Designing a minibinder against a SoxZ domain-containing protein

The target was a sulphur oxidation protein SoxZ domain-containing protein.

Target sequence: MSAPLATPRLRVPRSARRGEAFEIRCLMTHPMETGLRPDAPPRDMLNRLLVRVEGQVALDATLRNGTAANPYHVFFLRLERSSEIEFIWSDEGGRSVRATARVTIA

Starting binder sequence: GAYLYVYLDENGNLVVRDDKEILETIRFKSDIDSVEFEVEVSKIGESVTLKVKISRLKKGKPLRYRVEKKGKKVKVEEVQ

This is the structural model for those sequences.
Amino acid sequence: MSAPLATPRLRVPRSARRGEAFEIRCLMTHPMETGLRPDAPPRDMLNRLLVRVEGQVALDATLRNGTAANPYHVFFLRLERSSEIEFIWSDEGGRSVRATARVTIA
Amino acid sequence: GAYLYVYLDENGNLVVRDDKEILETIRFKSDIDSVEFEVEVSKIGESVTLKVKISRLKKGKPLRYRVEKKGKKVKVEEVQ
């Protein structure tokens, strides 16, 4: 039985100015083990990071053999209204973990 | 050293690849100006961070990066 997926770590500001870009950082602690080397542990890979703003896709990354361990993504968003941002990581076994953050537009 | 290539595919998705394979693909549909993420470069056995401004991406003309390991540090440099 494989270990549970880790809790994601998010860095999202509590507030931002309307239409002004702000930085988001998100990290998922995960081995990203491809299993391709002869003596490698069994394959254990995340394959997707989905980011939605109020239900609409903002970023959808397909993670592959070349995605580094402990994958992290930094990106800049612009919002016109206060919004909930949803982050979903999925693995190849069909498990997923979800985290959210709210940004208030001032 | 190794080379990385970053471009837009036919669907407008960000693709990062080396000479052998696609390392990560990112679809973006919102007001994202740039993305930063880490890819593993098997040829040098290390991970590198890529910072990509979306406005710089083109179809058919990849941004090219040379990746070198100098001691314990990995250097990434955009090249012609």

Every structure described here, and every gain, loss or lack of change in binding, was computed rather than measured.

1. The first variant combined I26V and D33E, and it was predicted to bind worse than the starting design. In a binder strand, V26 still lay against target L59 and A61, while in a loop, E33 kept the backbone hydrogen bond to target F76 and the salt bridge to R78. The losses came elsewhere, as binder I32 left target L59 and binder E36 left target Y72. The smaller valine may have filled its site less well, but the two effects could not be separated.

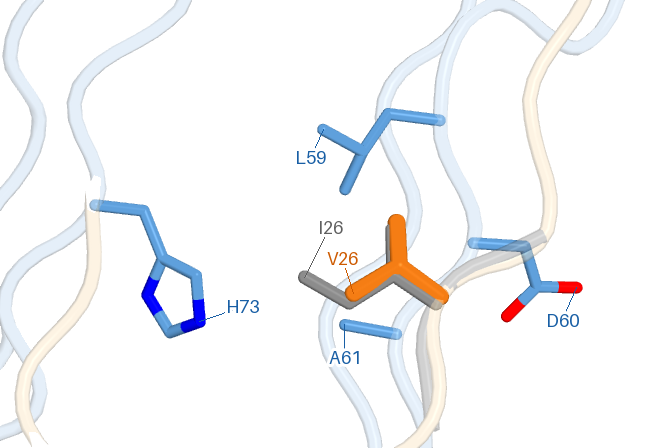
I26V is shown near target L59, A61 and H73, with the old side chain in gray, the new one in orange and the target's residues in blue. Throughout, dashed lines are the polar contacts of just the one model drawn; the description keeps to bonds found in a majority of the models.

2. With K29A, predicted binding improved. This binder loop residue kept its backbone hydrogen bond to target A58, and the alanine also nestled against A58, which the lysine had not done. Nearby, binder S30 and I32 lost their contacts with target A58 and L59, and binder D31 shifted its packing from target R78 to L77. A compact methyl group may suit this spot better than a long, charged chain. The variant became the running best.

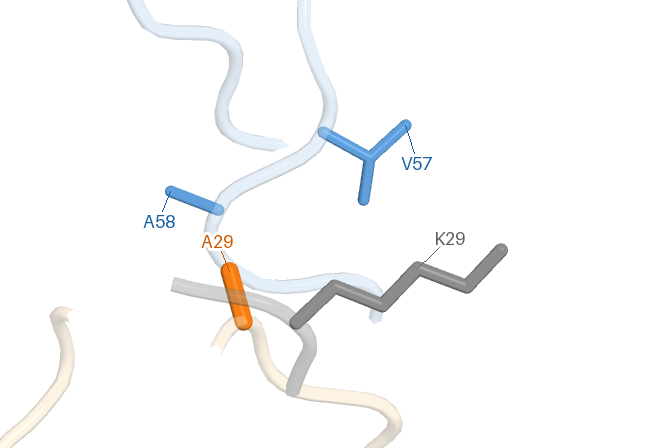
K29A is shown beside target V57 and A58.

3. Together, E24L and D33S came out far behind the running best in the prediction. E24, in a binder strand, had rested against target L63 and hydrogen bonded to T67 and H73, and leucine kept only the L63 contact. S33 held the backbone bond to target F76 but lost the salt bridge to R78. Both substitutions removed a carboxylate with a partner on the target, so either could have been costly.

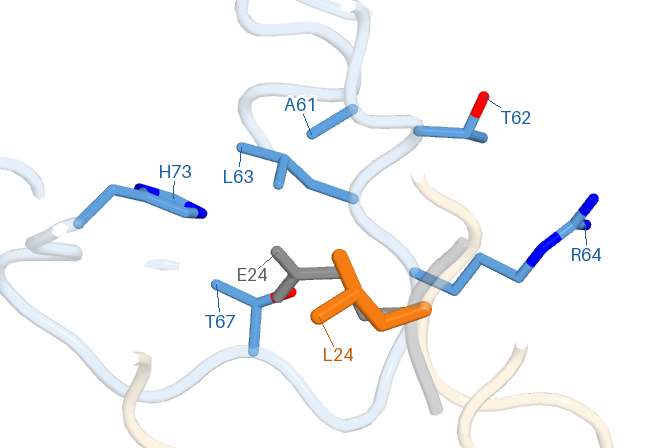
E24L is shown with target L63, T67 and H73.

4. Predicted binding was much weaker with E24N. Asparagine is polar, but it is shorter than glutamate and uncharged, and it only grazed target T62, L63, R64 and T67. The hydrogen bonds to T67 and H73 disappeared, and binder F37 also came away from target H73. Polarity alone seemed insufficient here, and the site probably needed glutamate's reach, its charge or both.

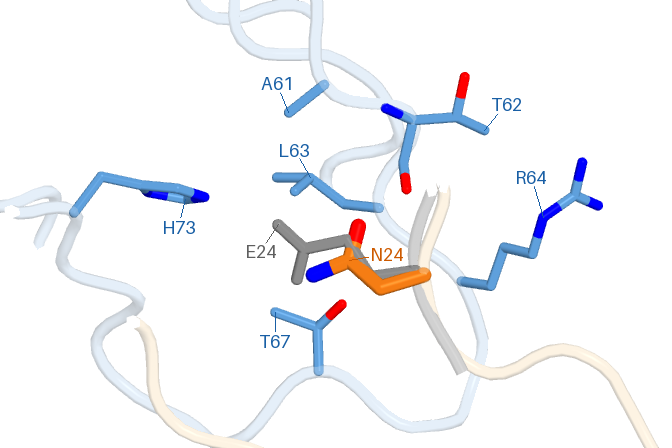
E24N is shown with target T62, L63, R64, T67 and H73.

5. The variant carrying E24M and E38K was predicted to bind worse. M24 touched target T67 but made neither of glutamate's hydrogen bonds. In the binder's other interface strand, position 38 lost its backbone bond to target A68, although the lysine lay against A68 and Y72 and hydrogen bonded to the backbone of A69 and N70. These new contacts evidently did not make up for the losses.

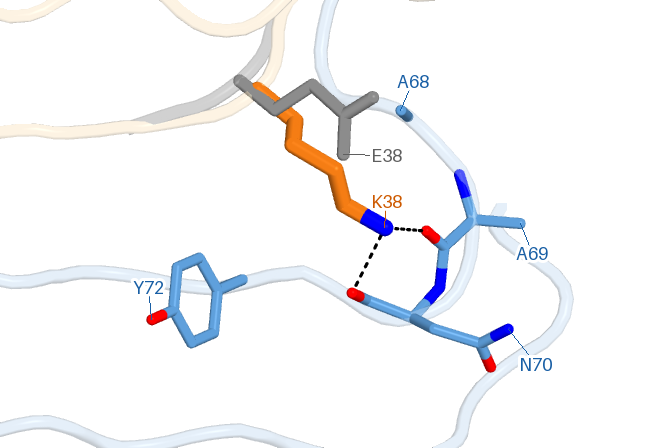
E38K is shown with target A68, A69, N70 and Y72.

6. Pairing D33F with F37Q reduced predicted binding. F33 leaned against target A21 and F76, at the cost of the backbone bond to F76 and the salt bridge to R78. In the strand, binder F37 had rested on target H73, whereas glutamine only brushed Y72 and H73. Losing either the charge pair or the ring contact could have accounted for the result.

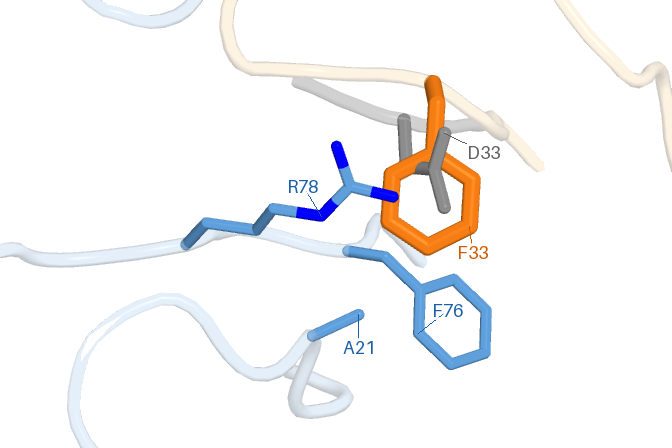
D33F is shown with target A21, F76 and R78.

7. R27P with F37A was predicted to bind far worse. The variant could not be placed on the target with confidence, so its contacts could not be read. Binder R27 had made a backbone hydrogen bond and a salt bridge with target D60, and binder F37 had touched target H73. Proline fits poorly in a strand and alanine has no ring, so both substitutions were plausible causes.

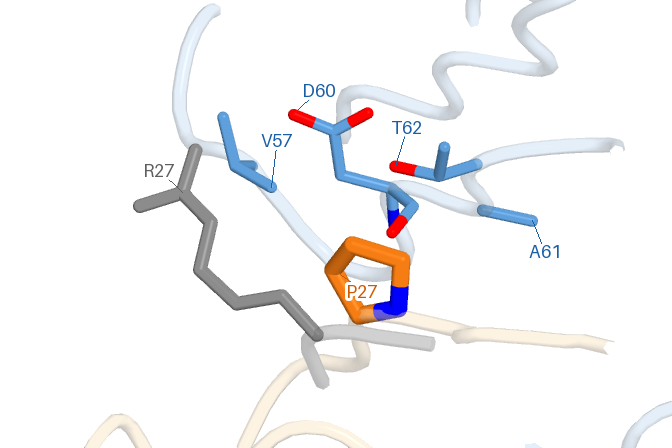
R27P is shown near target V57, D60, A61 and T62, with the variant laid onto the earlier design's pose.

8. On its own, E24M fell far behind in the prediction. Methionine again touched target T67 without hydrogen bonding to it or to H73, and binder F37 and E38 lost their respective contacts with target H73 and the A68 backbone. Length without a carboxylate was apparently not enough. The penalty had been milder in variant 5, which suggested that E38K partly compensated there, perhaps through its bonds to the target loop.

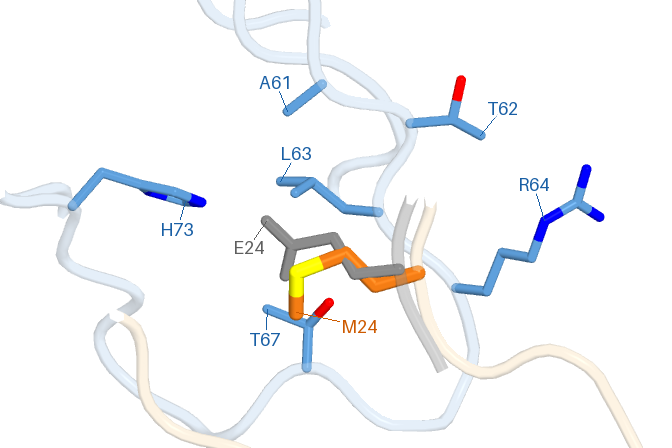
E24M is shown with target L63, T67 and H73.

9. Introducing I22W and I26W greatly reduced predicted binding. W22, in a binder loop, lay against target R64 as isoleucine had. W26 kept target L59 and A61 and extended to H73, while binder F37 lost its own contact with H73 and binder A29 no longer rested against target A58. The bulky ring at position 26 may have crowded its neighbours, though W22 could also have contributed.

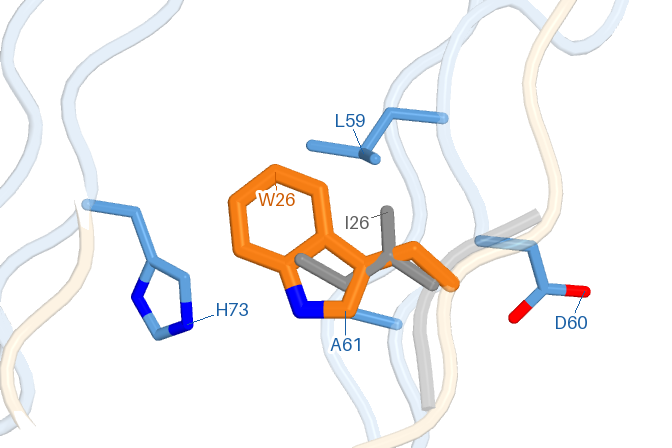
I26W is shown with target L59, A61 and H73.

10. Predicted binding was far weaker for E24F with V39K. Phenylalanine merely skimmed target T62 and L63, leaving T67 and H73 without their hydrogen bonds to position 24. Binder K39 made a firmer contact with target G66 than valine had, but binder L23 lost its contact there. The result matched the earlier replacements of E24, although the lysine's share was unknown.

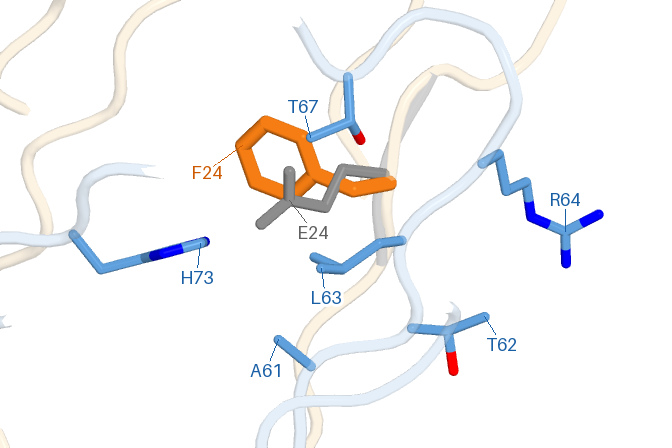
E24F is shown with target T62, L63, T67 and H73.

11. V35L and S47N left predicted binding essentially unchanged, and neither was carried forward. Both sat in binder strands with little hold on the target. Before and after, position 35 only grazed target L59, V74 and F75, and position 47 only grazed A68. Such marginal contacts probably explained why these modest changes were tolerated.

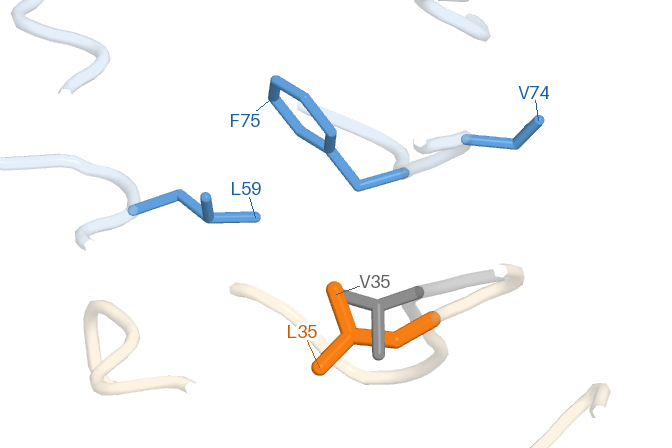
V35L is shown near target L59, V74 and F75.

12. The combination of I22L and F37M came out behind in the prediction. L22 preserved the contact with target R64, but M37 made only glancing contact with target Y72 and H73. A flexible methionine may be a poorer partner for the histidine ring than a flat phenylalanine, although this pair did not isolate that effect.

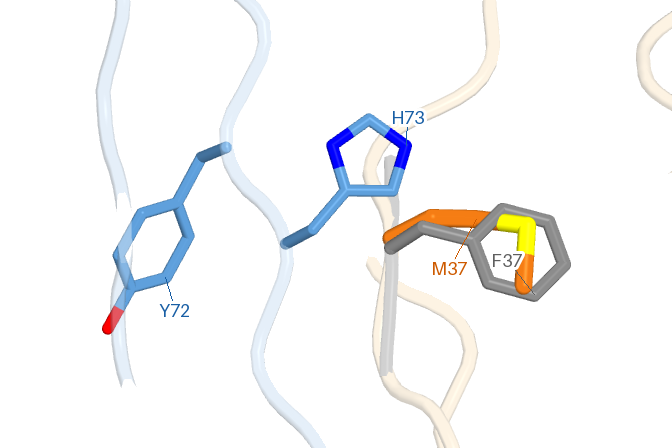
F37M is shown with target Y72 and H73.

13. I22L alone was also predicted to bind worse. Leucine still lay against target R64, while binder T25 gained a hydrogen bond to R64 and binder R27 gained packing against target D60. The contacts therefore did not explain the decline. The result did mean that F37M need not have caused the previous variant's loss.

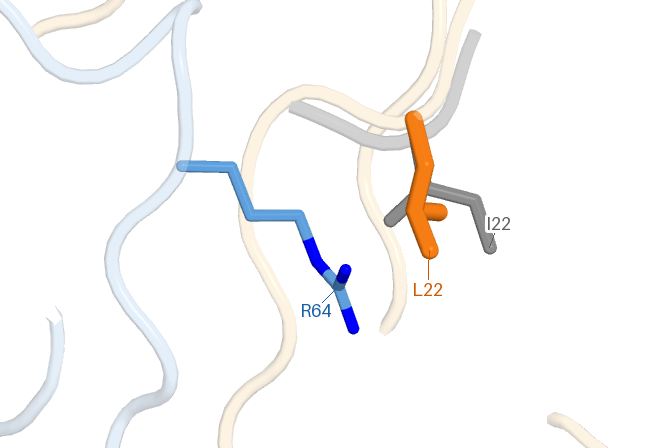
I22L is shown beside target R64.

14. With A29Y and V39N, predicted binding was reduced. Y29 kept the contacts with target A58 and added one with V57, and N39 hydrogen bonded to the backbone of target G66. However, binder R27 lost its salt bridge to target D60, and binder D31 traded its contacts with target L77 and the R78 backbone for a salt bridge to R78. The tyrosine may have unsettled the loop, or asparagine may have suited the strand less well than valine.

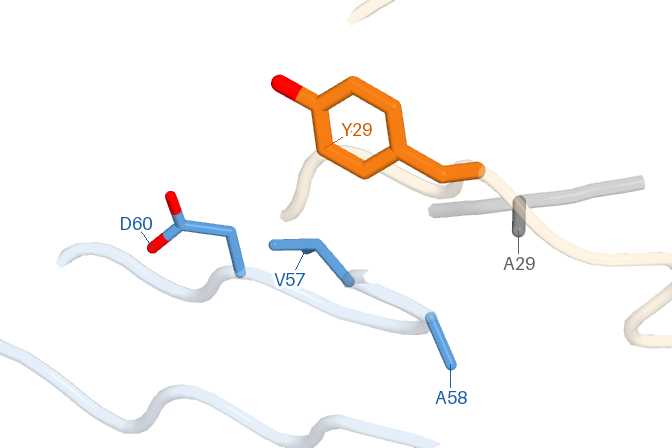
A29Y is shown with target V57, A58 and D60.

15. I26Y together with E36D gave weaker predicted binding. Like tryptophan, Y26 reached target H73 as well as L59 and A61. Binder E36 had lain against target V74 and shared a backbone hydrogen bond with it, whereas the shorter aspartate lost both interactions and touched F76 instead. Looser strand pairing was one possible cause, and excess bulk at position 26 was another.

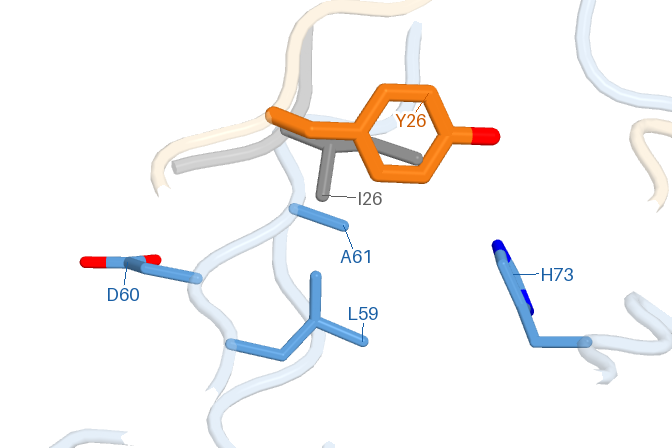
I26Y is shown with target L59, A61 and H73.

16. The single substitution V39L was predicted to bind worse. Both side chains made only faint contact with target G66 and A68, so the interface offered no clear explanation. Beta-branched valine favors strand geometry and may have helped support this part of the binder, an idea also compatible with the lysine and asparagine variants.

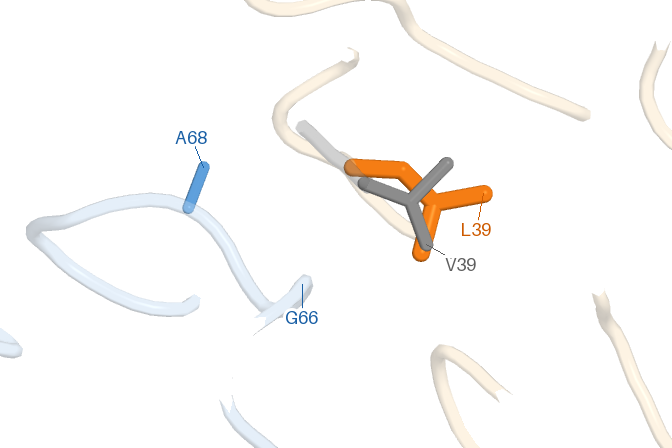
V39L is shown near target G66 and A68.

17. Tested alone, R27P put the design far behind in the prediction, and again no reliable binding arrangement emerged. Proline was thus sufficient to cause a loss like that of variant 7, leaving the effect of F37A unknown. It has no backbone NH to donate and restricts the main chain, so it probably disrupted the strand pairing at target D60.

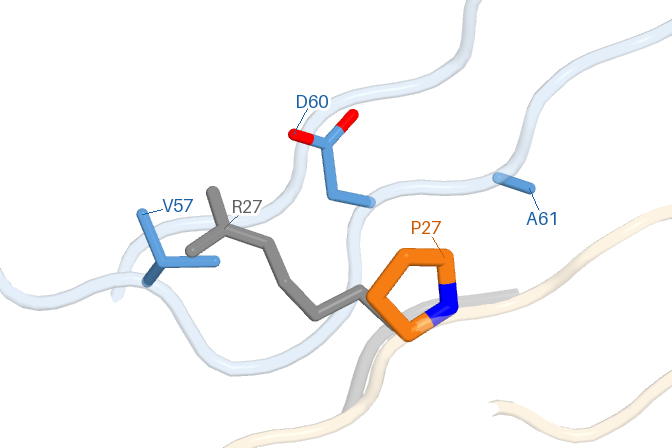
R27P is shown near target V57, D60 and A61.

18. Predicted binding was reduced by T25I with V35M. I25 retained the backbone hydrogen bond to target T62, and M35, like valine, only brushed target L59, V74 and F75. Elsewhere, binder E38 lost its backbone bond to target A68 and binder D31 left target L77, while the backbone of binder I22 gained a bond to target R64. The contacts pointed to neither substitution in particular.

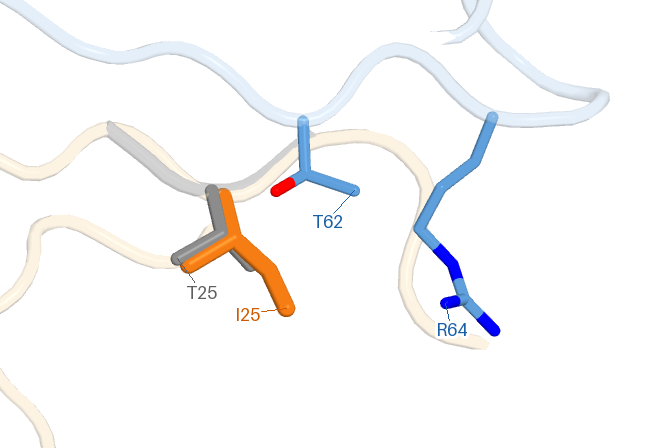
T25I is shown with target T62 and R64.

19. L23Y with R27K came out ahead in the prediction and became the running best. In the binder strand, Y23 kept leucine's contact with target G66 and added a hydrogen bond from its backbone to T67. K27 preserved the backbone bond to target D60 and gave up the salt bridge, but it also escaped arginine's close approach to the like-charged target R48. Binder D31 and D33 lost their backbone bonds to target R78 and F76. A better fit at the target loop or less charge repulsion could have outweighed these losses, but neither substitution was tested alone.

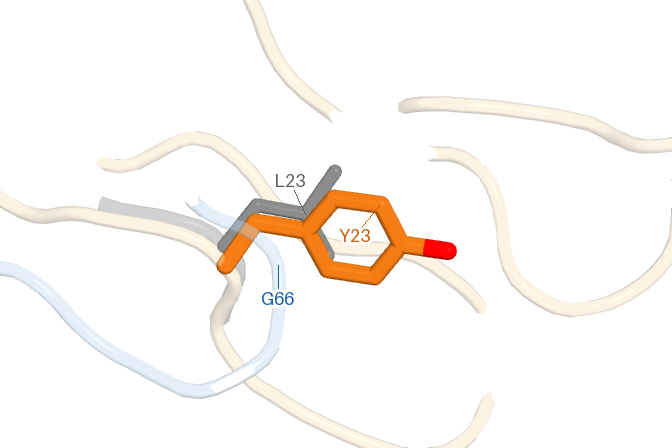
L23Y is shown beside target G66.

The overall best design carried K29A, L23Y and R27K. It was predicted to bind far better than the starting design, and its interface was modelled with confidence.

Final binder sequence: GAYLYVYLDENGNLVVRDDKEIYETIKFASDIDSVEFEVEVSKIGESVTLKVKISRLKKGKPLRYRVEKKGKKVKVEEVQ

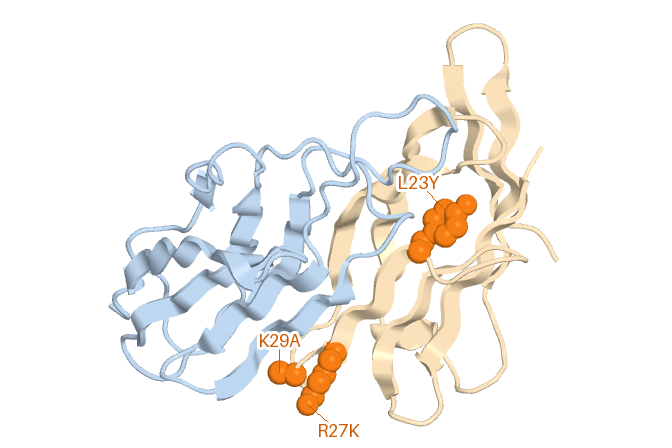
The final complex is shown with the target in pale blue, the binder in pale orange and the side chains that differ from the start as orange spheres.

For this target, the predictions favored a binder that paired its backbone along both sides of the site. Binder T25, K27 and A29 bonded to target T62, D60 and A58, while binder E36, E38 and E40 bonded to target V74, A68 and G66. The clearest side-chain preference was for glutamate at binder position 24, where it could hydrogen bond to target T67 and H73. Every variant that replaced it fell behind, usually by a large margin.

The predictions also favored isoleucine at binder position 22 against target R64, a small alanine at 29 against target A58, and valine at 39. Tyrosine at 23 and lysine at 27 were favored as a pair. On weaker evidence, drawn only from paired substitutions, it seemed best to keep a medium-sized aliphatic residue at 26 over target L59 and A61, glutamate at 36 against Y72 and V74, and an aromatic ring at 37 against H73. The main things to avoid were losing the carboxylate at 24, putting proline at 27 and introducing tryptophans at 22 and 26 together. Added side-chain contacts often brought no predicted benefit when existing hydrogen bonds were lost.